# An antibody Fv against a DUF343 protein, mutation by mutation

Our starting design was an antibody Fv that sat across a surface made mostly of loops, holding on with both its heavy and light chains. That surface belonged to the target, a DUF343-containing protein from Planctomycetota. Every structure here was modeled, and every binding outcome was predicted from those models rather than measured.

The target, possibly one domain of the full protein: MITPDILPILRCPSNGGQLTLADESLIQRVNQAIRDGNARDQLDERVTDPIEGGLINSPADRLYPIRGGIPTLIVDEAIGLTGISEAE

The starting design: VH: QVQLVQSGAEVKKPGASVKVSCKASGYTFTSSYMHWVRQAPGQRLEWMGDINPKDGDTGYNQKFKGRVTITRDTSASTAYMELSSLRSEDTAVYYCARQGRGGPDSWGQGTLVTVSS VL: DIVMTQSPLSLPVTPGEPASISCRSRQSLLALLLQQAIAWYLQKPGQSPQLLIYKLSNRASGVPDRFSGSGSGTDFTLKISRVEAEDVGVYYCFQELLVPFTFGGGTKLEIK

Backbone model:
């Protein structure tokens, strides 16, 4: 599990930017996009499994999912946030 | 054409401070992190810290904790690195570098800072 | 801090021959993430560093295809298939996963 003490020093593997925890509102919007078949990973493949949390990168264009307390910090599996986030 | 132009060489005494500037052009200044990296004579490159110019948020190498301050002026498309309480070991070339897709991909010309009694 | 250990420290090469530079990390817990954050730089004599390889194996714009990066786990390799005289300089590996970002100790490539 990514802890609060590791998060400040962990940088996004795609662009070197800082990572932050997604809030509940974003998690709900991502899960709605997953249910609707509208969530894509970085390989443009459909994301089918819901998330319990996420780490978002500095420009807020992608989310690394957390499922069962386990983050998936893999560039290709990050969920695209364009069109989902809108909150900027 | 991305270009990073740094301020000129400096000679300082121990205990002083130095502030190096890095003026960016050829891209949207606020779209990419700016890094500061130094290289002492004959030594490896050493990352000092970076800044997100959009919001001014910074990350620092704890080796320099309390001595390095990175700032920016978005209206001037310029980043700054200030190193205080200088020691002879701080003699180095100091570089700014713009974050690319997987690391700093555009580098300034370097600024020699010499610290001597 | 993630320590990046390069070998060899000095690499004399006959022009036209291949070269291989190794970079190792002790960070096994985050190894899959670390390999995604590996870059290679060349610093030619008297110049600023230039990016050769990013995200383990991607060539930066303008970098000839004789340069390739690879690796897995904690072991990373830069290969030059045919060394040319313009390739002389110091090569650094670099990780951009955990602050502080760190460079390897450098490998000086020379023509013998």
């Amino acid at each position: 599990m990514i802890t609060p003490d590791i998060l400040p020093i962990l940088r996004c593997p795609s662009n070197g930017g800082q990572l932050t925890l997604a809030d509940e509102s974003l998690i709900q919007r991502v899960n709605q996009a997953i249910r609707d078949g509208n969530a894509r990973d970085q390989l443009d493949e459909r994301v089918t499994d819901p998330i319990e949390g996420g780490l978002i990168n500095s420009p807020a264009d992608r989310l690394y999912p957390i499922r069962g307390g386990i983050p998936t910090l893999i560039v290709d599996e990050a969920i695209g946030l364009t069109g989902i986030s809108e909150a900027e | 054409q991305v270009q990073l132009v740094q301020s000129g060489a400096e000679v300082k005494k121990p205990g002083a401070s130095v502030k190096v500037s890095c003026k960016a052009s050829g891209y949207t200044f606020t779209s990419s992190y700016m890094h500061w990296v130094r290289q002492a004579p004959g030594q490896r490159l050493e990352w000092m810290g970076d800044i997100n110019p959009k919001d001014g948020d910074t990350g620092y190498n704890q080796k320099f904790k309390g001595r390095v301050t990175i700032t920016r002026d978005t209206s001037a498309s310029t980043a700054y690195m200030e190193l205080s309480s200088l020691r002879s070991e701080d003699t180095a070339v100091y570089y700014c570098a713009r974050q690319g897709r997987g690391g700093p991909d555009s580098w300034g010309q370097g600024t020699l800072v010499t610290v001597s009694s | 801090d993630i320590v990046m250990t390069q070998s060899p420290l000095s690499l004399p090469v006959t022009p036209g021959e291949p070269a291989s530079i190794s970079c190792r990390s002790r960070q096994s817990l985050l190894a899959l993430l670390l390999q995604q954050a590996i870059a290679w730089y060349l610093q030619k004599p008297g110049q600023s560093p230039q990016l050769l390889i990013y995200k383990l194996s991607n060539r930066a714009s303008g970098v000839p295809d004789r340069f390739s990066g690879s690796g897995s786990g904690t072991d990373f390799t830069l290969k030059i298939s045919r060394v040319e005289a313009e390739d002389v300089g110091v090569y650094y590996c670099f990780q951009e996963l955990l602050v502080p970002f760190t460079f390897g100790g450098g490998t000086k490539l020379e023509i013998k």

I'll number each chain sequentially, without an antibody numbering scheme, and call binder residues heavy or light.

Let's begin at target Arg11. Heavy Asp50 formed a salt bridge with it, light Val99 and Phe101 lay against it, and light Leu97 paired with its backbone. Next door, light Leu98 covered target Ile9 and Leu10, while CDR-L1 reached target Leu73 through Val75. Heavy Gln99 met target Asn15, and heavy Tyr33 rested on target Gly17 and Ser58.

A script chose the mutations. Each design was built on, and compared with, the best so far, which I'll call the reference.

## Heavy Asp50 to Asn

For the heavy Asp50 to Asn design, binding was expected to be weaker than the reference's. The aspartate in CDR-H2 had paired with target Arg11, and with asparagine the model found no convincing placement. Asparagine has nearly the same shape without the charge, so the charge probably mattered. Aspartate stayed.

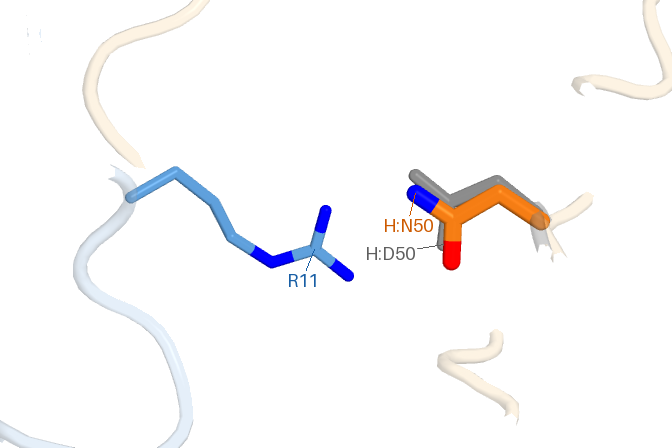
Heavy Asp50 to Asn near target Arg11, laid onto the earlier pose, with the old side chain gray, the new one orange and the target's residues blue. Dashes in these pictures mark polar contacts in a single prediction; only those that persist from model to model count as bonds in the text.

## Heavy Arg101 to Asp

Carrying heavy Arg101 to Asp, the binder was predicted to attach more firmly. This CDR-H3 position only grazed target Ser14, before and after, so the contacts didn't explain the gain. Reversing the charge may have suited the wider electrostatic surroundings. This design became the reference.

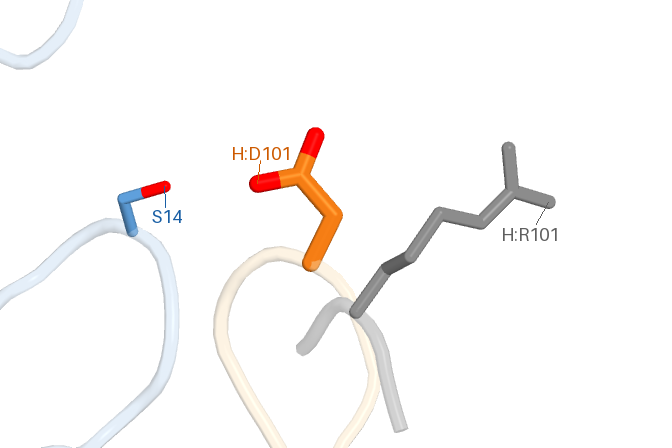
Heavy Arg101 to Asp beside target Ser14.

## Light Leu97 to Tyr

Light Leu97 to Tyr came out of the modeling as probably a far worse binder. In CDR-L3, the leucine had rested on target Leu10 while its backbone hydrogen-bonded to that of target Arg11. With tyrosine, the complex became uncertain. Perhaps a broad, rigid ring couldn't fit without disturbing that backbone pairing. The mutation was dropped.

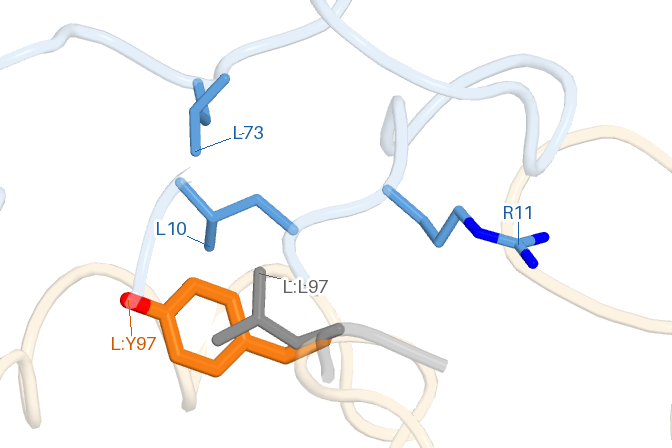
Light Leu97 to Tyr with target Leu10, Arg11 and Leu73.

## Light Phe101 to Tyr

For light Phe101 to Tyr, the computed verdict was a large loss. The phenylalanine, also in CDR-L3, had lain against target Arg11, and the new design couldn't be placed reliably. Tyrosine adds just a hydroxyl, which suggests little tolerance for extra size or polarity at the ring's tip. Phenylalanine stayed.

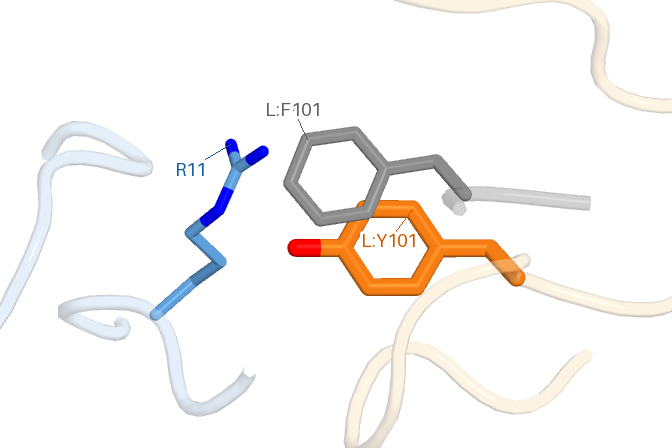
Light Phe101 to Tyr beside target Arg11.

## Heavy Gly100 to Asn

When heavy Gly100 to Asn went into the binder, predicted affinity roughly held. The CDR-H3 glycine had brushed target Ser14, and the asparagine brushed target Asn15 instead. Trading one marginal contact for another apparently counted for little, and the reference kept its glycine.

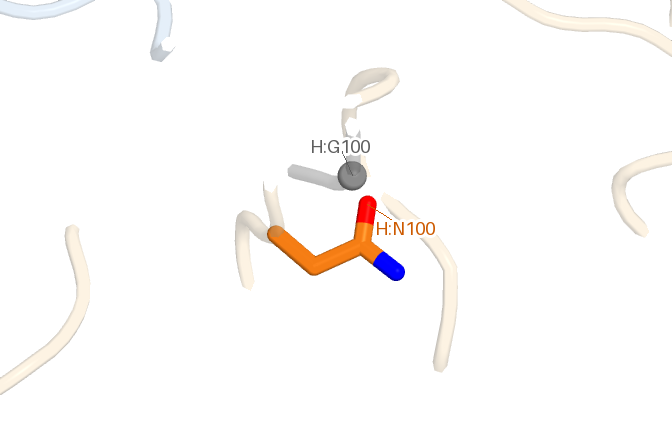
Heavy Gly100 to Asn, with no target residue close enough to draw.

## Light Phe101 to Trp

Predicted binding with light Phe101 to Trp worsened sharply. Where phenylalanine had fitted against target Arg11, tryptophan left no trustworthy arrangement to inspect. Being aromatic was evidently not enough, and I'd infer that the double ring was too large for the space. The reference stood.

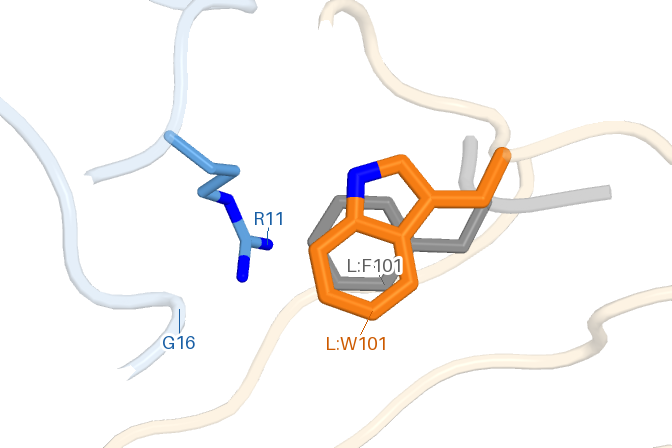
Light Phe101 to Trp with target Arg11 and Gly16.

## Light Leu30 to Asp

For the light Leu30 to Asp design, expected binding was about on par with the reference's. The CDR-L1 leucine had touched target Ile6, whereas the aspartate made no lasting contact. So a hydrophobic contact vanished at little cost, suggesting that it bore little load. The mutation wasn't kept.

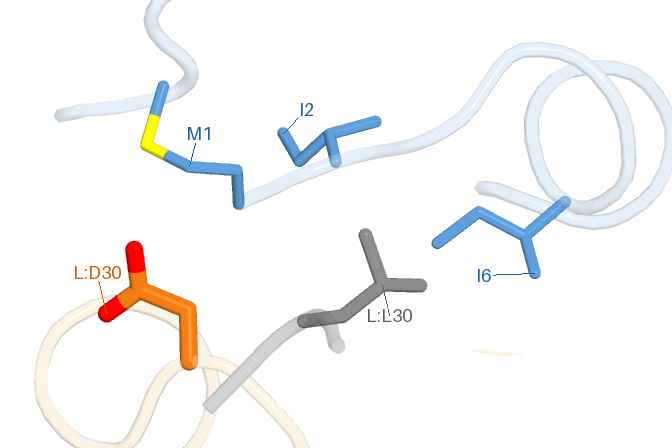
Light Leu30 to Asp with target Met1, Ile2 and Ile6.

## Heavy Asp101 to Arg and light Leu29 to Pro

Carrying heavy Asp101 to Arg and light Leu29 to Pro, the binder was predicted to attach far less firmly. The aspartate had skimmed target Ser14, the leucine had made no steady contact, and the new complex was poorly defined.

The heavy mutation undid our earlier gain, so it likely explained part of the loss. Proline may also have distorted CDR-L1, but it was never tried alone at this position. Neither mutation went forward.

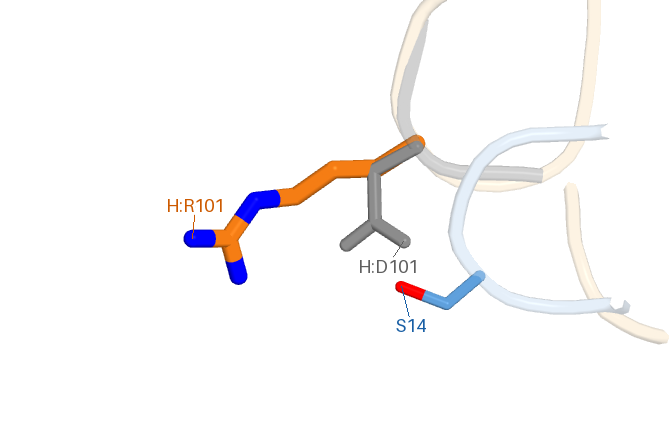
Heavy Asp101 to Arg near target Ser14, laid onto the earlier pose.

## Heavy Tyr33 to Arg and heavy Asp50 to Leu

Heavy Tyr33 to Arg with heavy Asp50 to Leu was modeled as probably a much poorer binder. In the reference, the CDR-H1 tyrosine lay on target Gly17 and hydrogen-bonded to the backbone of target Gln18, while the aspartate paired with target Arg11. No dependable binding mode emerged after the change. Removing an acid and adding a positive charge could have made the site unwelcoming to the target's arginine, though we can't divide the blame. Both were discarded.

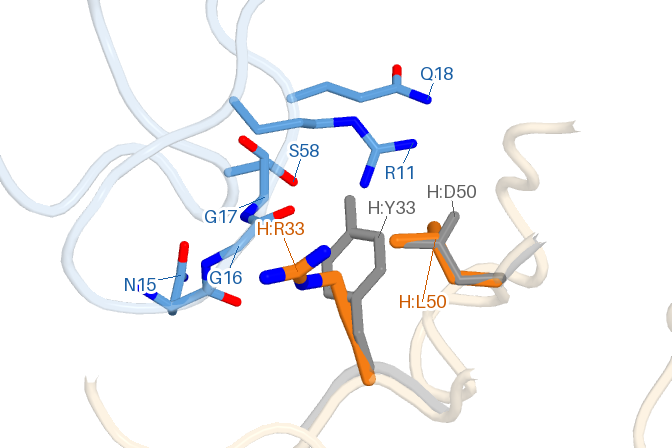
Heavy Tyr33 to Arg and heavy Asp50 to Leu, laid onto the earlier pose, with target Arg11, Asn15 through Gln18, and Ser58.

## Heavy Gln99 to Trp

For heavy Gln99 to Trp, the computed verdict was a gain. The CDR-H3 glutamine had leaned on target Asn15. Tryptophan kept that contact, extended over target Gly16 and hydrogen-bonded to the backbone of target Ser14. Glycine leaves a loop's backbone exposed, which plausibly suited a broad, flat ring.

Things shifted elsewhere too. Light Leu33 reached target Pro71, and light Lys55 touched target Pro13 and bonded to its backbone. Meanwhile, heavy Tyr33 and light Gln36 lost their hydrogen bonds to the backbones of target Gln18 and Leu73, respectively. This design became the reference.

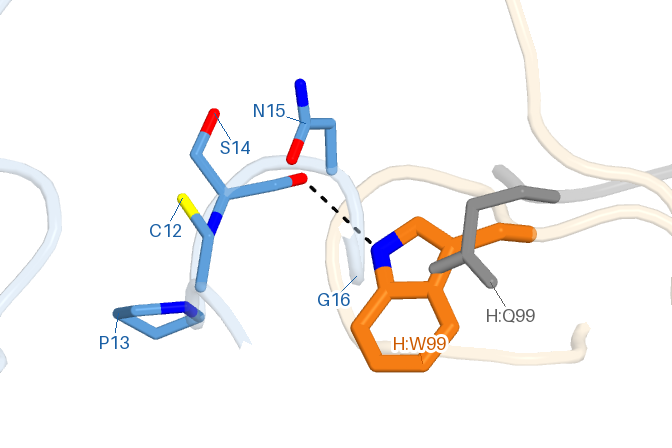
Heavy Gln99 to Trp alongside target Cys12 through Gly16.

## Light Leu33 to Ile

When light Leu33 to Ile went into the binder, predicted affinity fell. Both side chains sat against target Pro71 and Leu73, so the contacts offered no explanation. Isoleucine branches closer to the backbone, which might have made a less comfortable fit in CDR-L1. Leucine stayed.

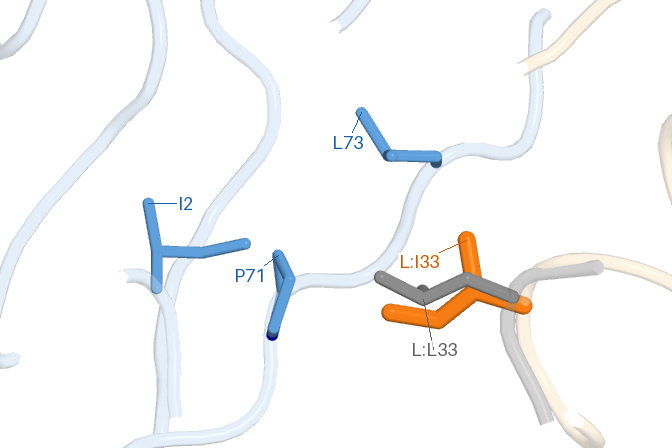
Light Leu33 to Ile with target Ile2, Pro71 and Leu73.

## Light Leu32 to Pro and light Leu97 to Arg

Predicted binding with light Leu32 to Pro and light Leu97 to Arg improved. Light Leu32 had made no consistent contact, but proline met target Met1. At light position 97, arginine preserved leucine's contact with target Leu10 and the backbone pairing with target Arg11. It also reached target Pro13 and Leu73 and made a further hydrogen bond to the backbone of target Arg11.

Why might arginine have fitted where tyrosine fared badly? Its slender, flexible stem can lie along hydrophobic residues while its tip finds a backbone carbonyl. Still, the mutations came together, so neither gets the credit alone.

Elsewhere, heavy Tyr33 gained contact with target Gly16, and light Gln35 and Gln36 with target Ile74. Heavy Trp99 lost its hydrogen bond to target Ser14, and light Lys55 its packing against target Pro13. Both mutations entered the reference.

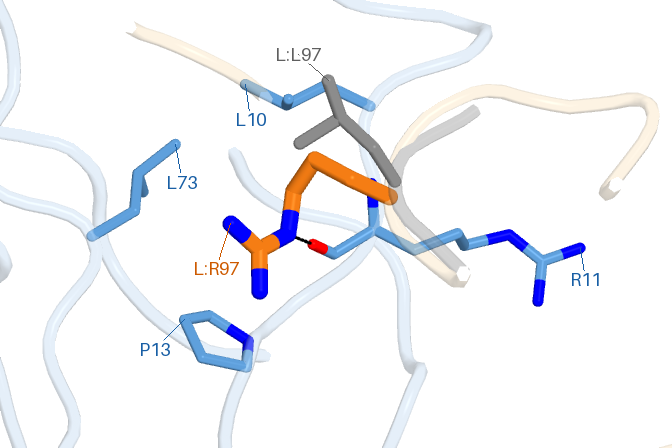
Light Leu97 to Arg with target Leu10, Arg11, Pro13 and Leu73.

## Heavy Tyr33 to Trp

For the heavy Tyr33 to Trp design, binding was expected to be far weaker than the reference's. Tyrosine had lain across target Gly16 and Gly17, and with tryptophan the model couldn't settle on a docking. The same side chain had helped at heavy position 99, but here it may have crowded an already close fit. Tyrosine stayed.

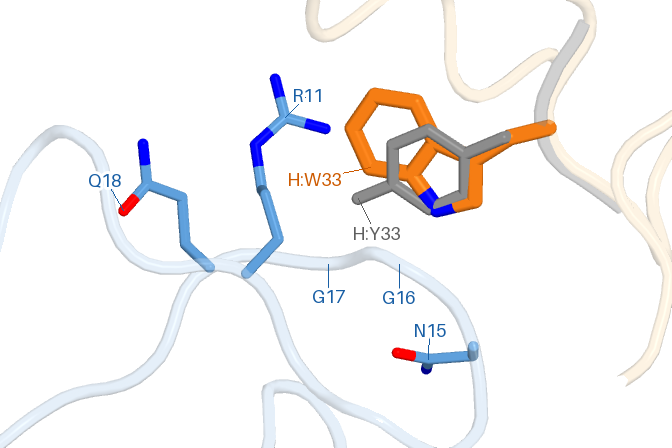
Heavy Tyr33 to Trp, laid onto the earlier pose, with target Arg11 and Asn15 through Gln18.

## Light Phe101 to Lys

Carrying light Phe101 to Lys, the binder was predicted to attach much less firmly. The ring that had supported target Arg11 was gone, and the binder's position was left in doubt. Lysine offers no flat face, and its positive charge would presumably repel that arginine. The reference was unchanged.

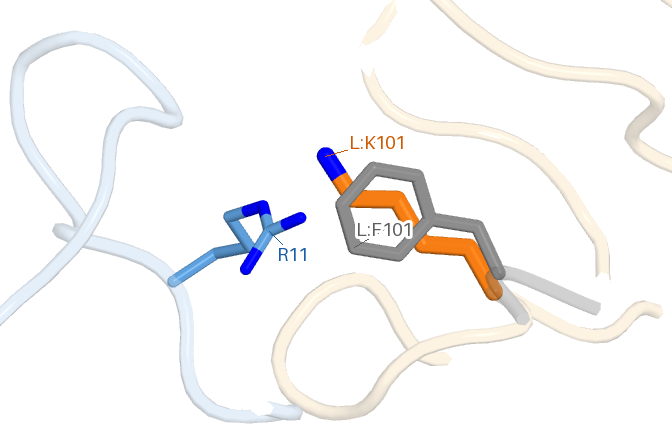
Light Phe101 to Lys beside target Arg11.

## Light Phe101 to Tyr, on the current reference

Light Phe101 to Tyr, tried in this newer background, was again modeled as probably a far worse binder. This time we had a structure to read. Tyrosine still lay against target Arg11, but heavy Asp50 lost its salt bridge to that residue, and heavy Tyr33 lost contact with target Gly16. It seems the hydroxyl upset its neighbors, even though the ring kept its own contact. Phenylalanine stayed.

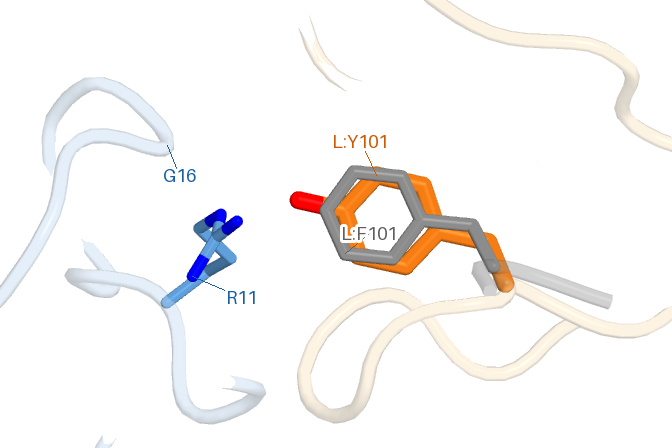
Light Phe101 to Tyr with target Arg11 and Gly16.

## Heavy Pro104 to Leu

For heavy Pro104 to Leu, the computed verdict was roughly neutral. Neither residue at this CDR-H3 position engaged the target steadily. Heavy Trp99 regained its hydrogen bond to the backbone of target Ser14, but that brought no clear overall benefit, and the proline was retained.

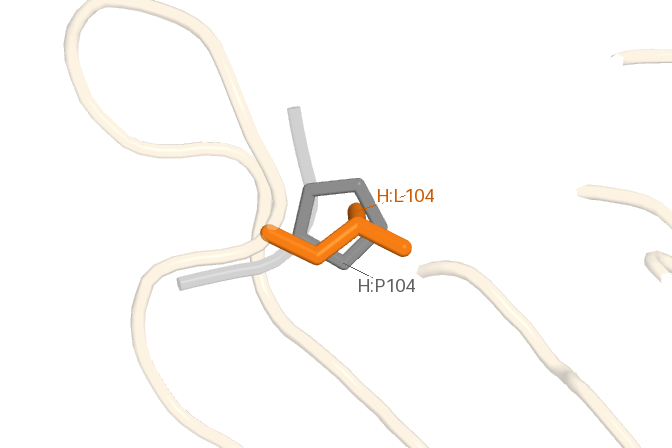
Heavy Pro104 to Leu, with no target residue near enough to draw.

## The final design and what this target wants

The best design came from the step that added light Leu32 to Pro and light Leu97 to Arg, on top of heavy Arg101 to Asp and heavy Gln99 to Trp. It was predicted to bind far better than the start, and its interface was modeled with confidence.

The final design: VH: QVQLVQSGAEVKKPGASVKVSCKASGYTFTSSYMHWVRQAPGQRLEWMGDINPKDGDTGYNQKFKGRVTITRDTSASTAYMELSSLRSEDTAVYYCARWGDGGPDSWGQGTLVTVSS VL: DIVMTQSPLSLPVTPGEPASISCRSRQSLLAPLLQQAIAWYLQKPGQSPQLLIYKLSNRASGVPDRFSGSGSGTDFTLKISRVEAEDVGVYYCFQERLVPFTFGGGTKLEIK

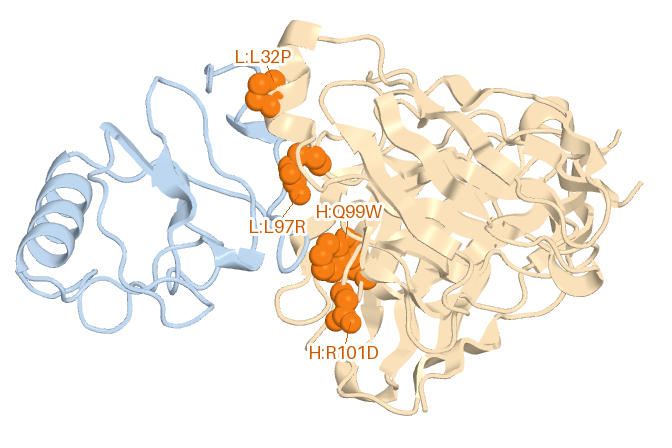
The whole final complex, with the target pale blue, the binder pale orange and the side chains that differ from the start as orange spheres.

So what should you take away? Above all, the predictions favored a precise setting for target Arg11: a negative charge at heavy Asp50 and a plain phenyl ring at light Phe101. Alongside these, light residues 97 to 99 followed target Ile9 through Arg11 with backbone hydrogen bonds and hydrophobic packing.

Over target Asn15 through Gly17, they favored flat rings matched to their sites, tryptophan at heavy 99 and tyrosine at heavy 33. They also preferred leucine to isoleucine at light 33, aspartate to arginine at heavy 101, and light Pro32 with light Arg97 as a pair. Light 30, heavy 100 and heavy 104 each tolerated the one substitution tried.

The predictions argued against neutralizing heavy Asp50, enlarging heavy Tyr33 or putting tyrosine at light 97. Most consistently, they argued against adding bulk, a hydroxyl or a positive charge at light Phe101.